An arginine on a loop, beside a valine-rich helical face, marked the binding site on the target, a YkgJ family cysteine cluster protein from Nitrospirota. The binder was a nanobody, numbered sequentially along its chain. All structures and effects on binding were computed rather than measured.

Target sequence: MKGQDEKAVDAMKDGVVVRPVNSVYRRDSAFSYACHACSRCCHDKVIRLNPYEVDRLAMNRGITTTEFLSRYTESNGTSLRRVEEGACVFLSRQGCGVHEDRPLVCRLYPLGRRVTAEGEETFHELTPHPRTEGEYGRGGTVQDFLTTQGAQPFIEAVDRYVELVGSMAVKLHSVAANDHDLLAEVKQATEGVDQRHDAILRDWTDMDSVLTQYCLERGMTVPDDVTERMPLHIRAVTERLDKL

Starting nanobody: DVQLVESGGGSVQAGGSLRLSCAASGKLSSIYVMGWFRQAPGKEREGVAAGLTLFDYEYYADSVKGRFTVSLDNAENTVYLQMNSLKPEDTALYYCAAGVTTLKRFKDPDNIDYWGQGTQVTVSS

At the start, the binder's CDR2 paired D56 with that arginine, R48, and set F55 and Y57 against target V158 and V162. CDR1 lay near target D194, H197 and D198, while CDR3 reached target G166 and A169.

Mutating Y to F at position 57 in CDR2 was predicted to impair binding severely. The tyrosine had rested against target V115, V158 and V162 and hydrogen-bonded to D159. The mutant could not be placed reliably, possibly because phenylalanine lacks the hydroxyl for that bond.

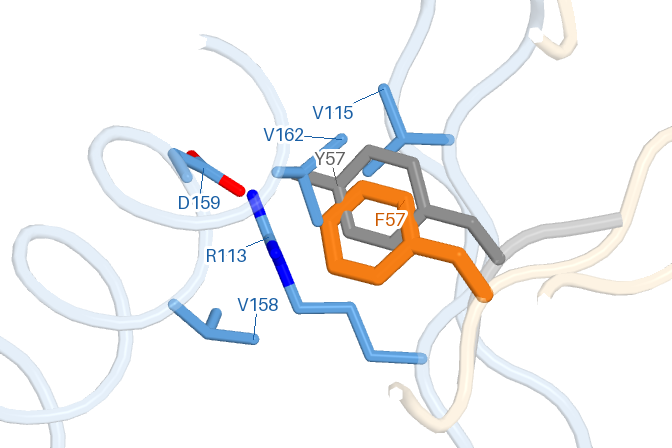
Y to F at position 57, with the old side chain gray, the new one orange and target residues, including V115, D159 and V162, blue. These views use one predicted model apiece and draw its polar contacts as dashes; the discussion ignores those that don't recur across predictions.

A design combining L to D at position 52, L to I at 54, Y to F at 57 and Y to T at 59 had far lower predicted affinity than the start. No dependable binding mode emerged. These CDR2 mutations removed the same hydroxyl and put a charge where L52 had met target V162, but their effects could not be separated.

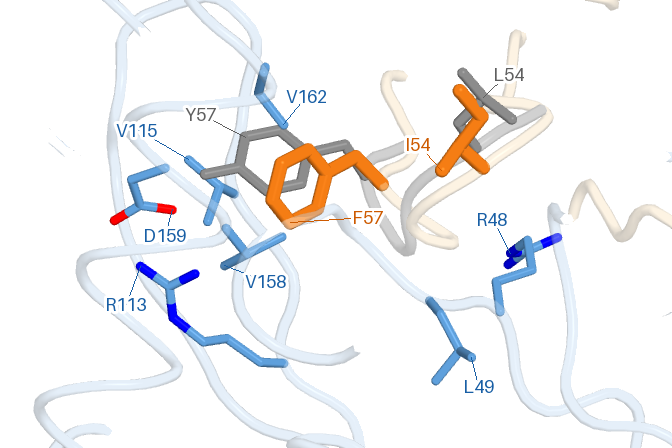
Y to F at position 57 and L to I at 54, overlaid on the earlier pose near target R48, V115 and V162.

Changing F to M at position 55 in CDR2 was predicted to improve binding, and this design became the running best. Methionine kept the ring's contacts with target V158, Y161, V162 and V165, and the binder's backbone at 53 and 55 gained hydrogen bonds to target R48. Binder L52 and L54 also reached target V165, although Y57 lost its bond to target D159. The flexible side chain may have let the loop settle closer.

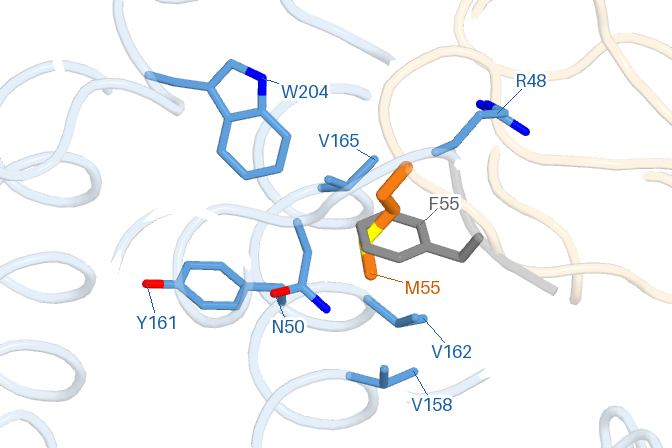
F to M at position 55, among target R48, V158, Y161, V162 and V165.

Predicted affinity was far lower after mutation of T to A at position 101 in CDR3. Threonine had only grazed target A169, and alanine made no consistent contact. In CDR1, S29 and Y32 lost hydrogen bonds to target D198 and H197, respectively. The local contacts did not explain so large an effect.

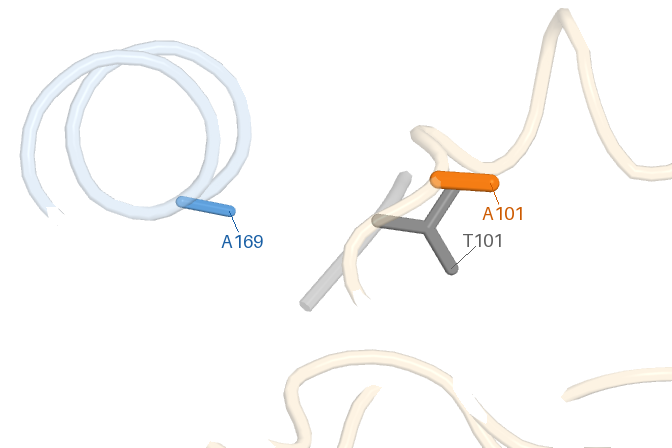
T to A at position 101, beside target A169.

Together, L to M at position 52, T to L at 53, K to R at 104 and R to K at 105 were predicted to impair binding greatly. In the running best, the backbone at 52 and 53 bonded to target R48, while CDR3's K104 and R105 lay by target A117 and V170. The mutant had no credible pose, and no single mutation could be blamed.

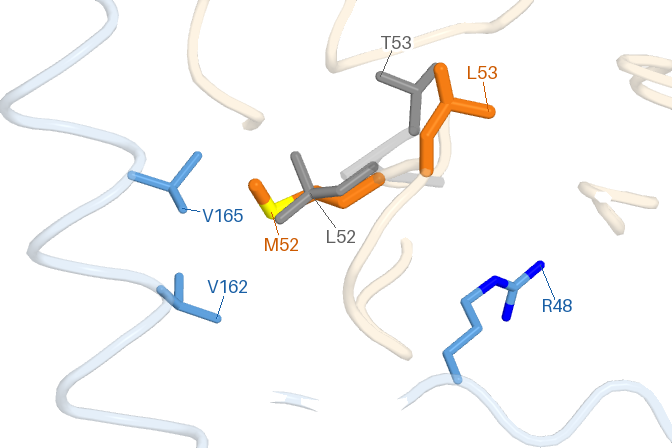
L to M at position 52 and T to L at 53, near target R48, V162 and V165.

Mutation of S to N at position 29 in CDR1 left predicted affinity about the same and was not kept. Both small polar side chains hydrogen-bonded to target D198, suggesting an even exchange.

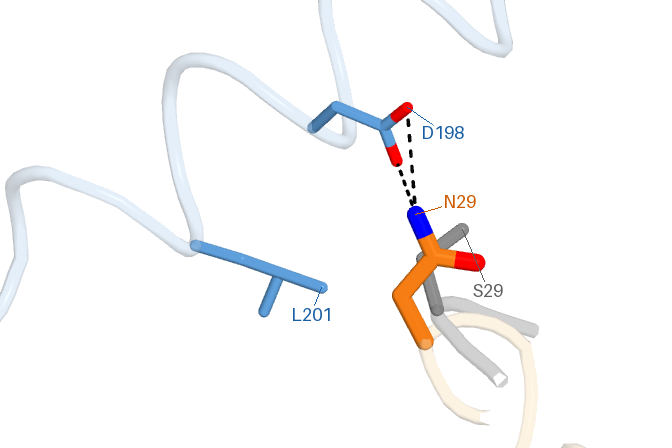
S to N at position 29, near target D198 and L201.

With V to L at position 100 in CDR3, predicted affinity was higher, and L100 joined M55 in the running best. Like valine, leucine sat against target A169, L172 and H173. Its extra carbon probably filled this largely nonpolar patch better, outweighing the loss of the bond between binder S29 and target D198.

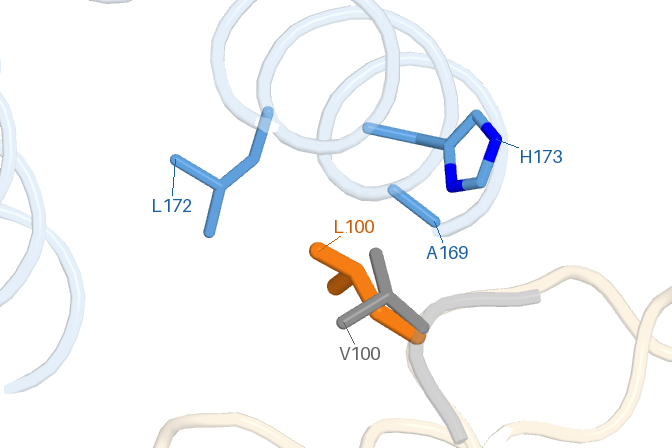
V to L at position 100, against target A169, L172 and H173.

A design carrying S to D at position 29, D to G at 56, L to D at 100 and R to T at 105 had much lower predicted affinity. It could not be positioned with confidence. Plausible causes included losing D56's salt bridge to target R48, charging the nonpolar contact at 100 and placing an acid near target D198, but none was isolated.

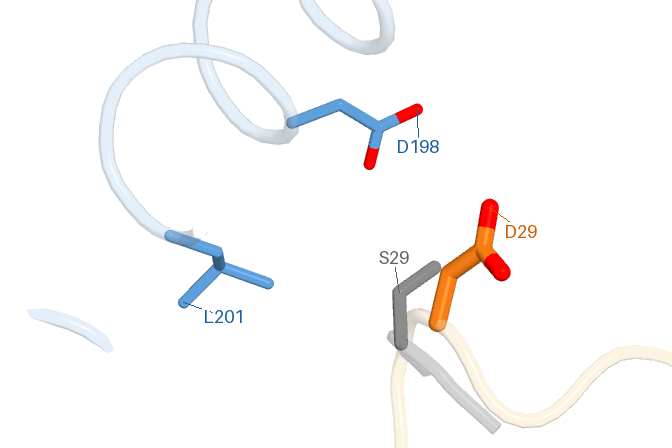
S to D at position 29, overlaid on the earlier pose near target D198 and L201.

Changing K to R at position 27 in CDR1 made little difference to predicted binding, so the running best stood. Lysine had only brushed target D194, whereas arginine formed a salt bridge with it and touched target E191. The cost of removing water from these charges may have offset the gain.

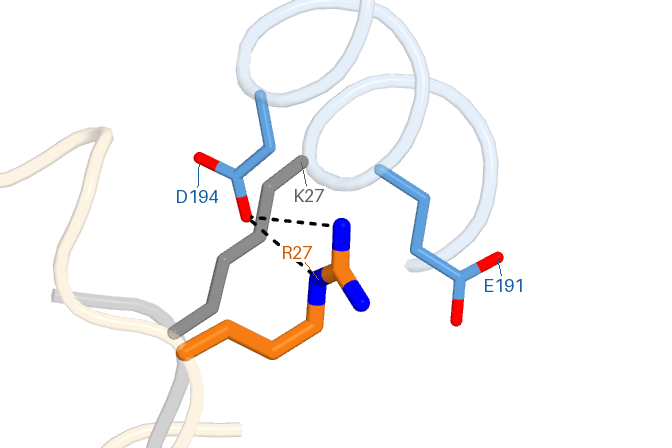
K to R at position 27, near target E191 and D194.

Retested with L100 present, S to N at position 29 again left predicted affinity essentially unchanged and was set aside. Serine now made only glancing contacts, while asparagine restored the bond to target D198 and lay against D194 and H197. Added contacts alone evidently did not ensure a benefit.

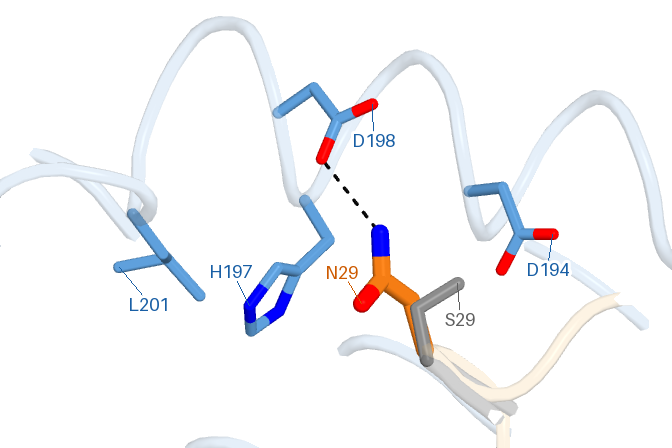
S to N at position 29, among target D194, H197, D198 and L201.

Mutating L to K at position 100 was predicted to impair binding. Lysine kept contact with target H173 but not A169 or L172, and binder Y32 lost its hold on target V165 and H197. A charged tip appeared to suit this patch less well than a branched hydrocarbon.

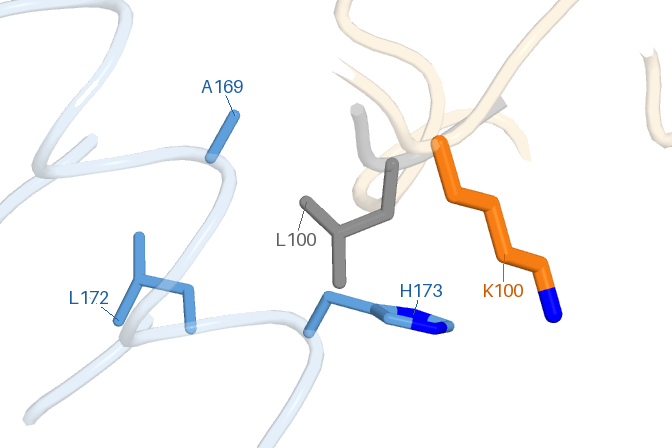
L to K at position 100, near target A169, L172 and H173.

Combining K to R at position 27, S to N at 29, Y to F at 57 and Y to T at 59 gave higher predicted affinity, and all four entered the running best. R27 formed a salt bridge with target D194, and N29 hydrogen-bonded to target D198. F57 retained tyrosine's contacts with target V115, V158 and V162. T59 skimmed target V115, where Y59 had made no lasting contact, and binder K65 gained contact with target H124.

No mutation could be credited alone, and those at 27 and 29 had each been neutral. F57 may have been tolerated here because the hydroxyl's bond to target D159 had already disappeared when M55 was introduced.

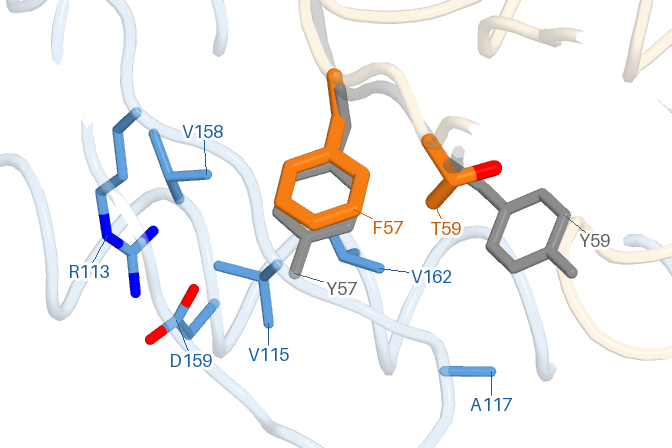
Y to F at position 57 and Y to T at 59, near target V115, V158, D159 and V162.

For L to K at position 54 in CDR2, predicted affinity fell sharply. Leucine had nestled against target V165 and W204, whereas lysine met target T78 and L201 and formed a salt bridge with D198. The binder shifted, and its Y32 lost contact with target M168 and L172. The new charge pair apparently could not replace the hydrophobic packing.

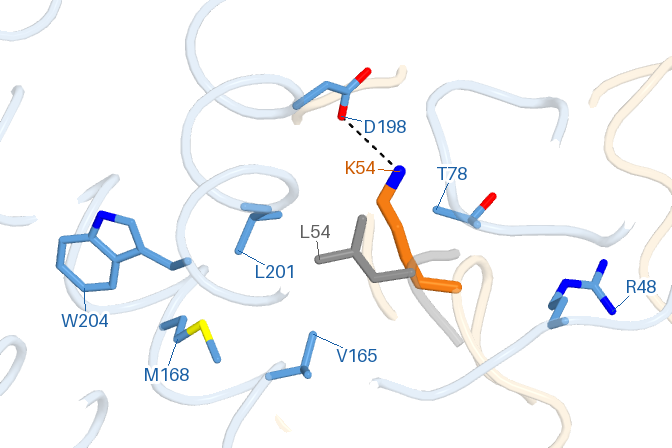
L to K at position 54, with target T78, V165, D198, L201 and W204.

Reverting M to F at position 55 was predicted to impair binding strongly. Phenylalanine kept the backbone bond to target R48 and the helical contacts, but not methionine's contact with target N50. The binder moved, and its N29 and S30 lost contacts with target D194, suggesting that the rigid ring disturbed the fit beyond CDR2.

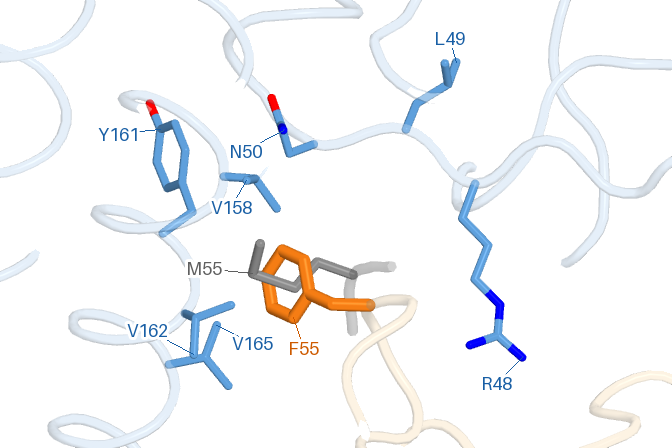
M to F at position 55, among target R48, N50, Y161 and V165.

The best design overall carried R27, N29, M55, F57, T59 and L100, and its predicted affinity was far higher than at the start.

Final nanobody: DVQLVESGGGSVQAGGSLRLSCAASGRLNSIYVMGWFRQAPGKEREGVAAGLTLMDFETYADSVKGRFTVSLDNAENTVYLQMNSLKPEDTALYYCAAGLTTLKRFKDPDNIDYWGQGTQVTVSS

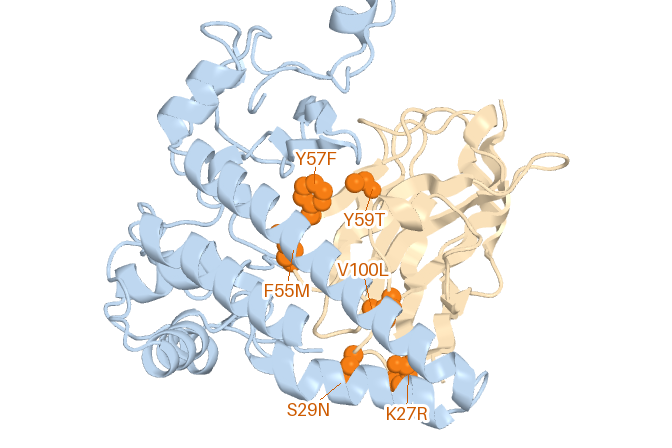
The whole final complex, with the target pale blue, the binder pale orange and side chains that differ from the start as orange spheres.

The predictions favored a hydrophobic core on the binder: flexible methionine rather than phenylalanine at 55, leucines at 52 and 54, and an aromatic ring at 57, together covering target V158, V162 and V165. Binder L100 and Y32 extended this cover to target A169 and L172. Around the core, the preferred design held target R48 with the CDR2 backbone and acidic D56 and E58, and met target D194 and D198 with basic or neutral polar side chains at 27, 29 and 30. The predictions disfavored lysine at 54 or 100, alanine in place of T101, and removal of Y57's hydroxyl while it still bonded to target D159.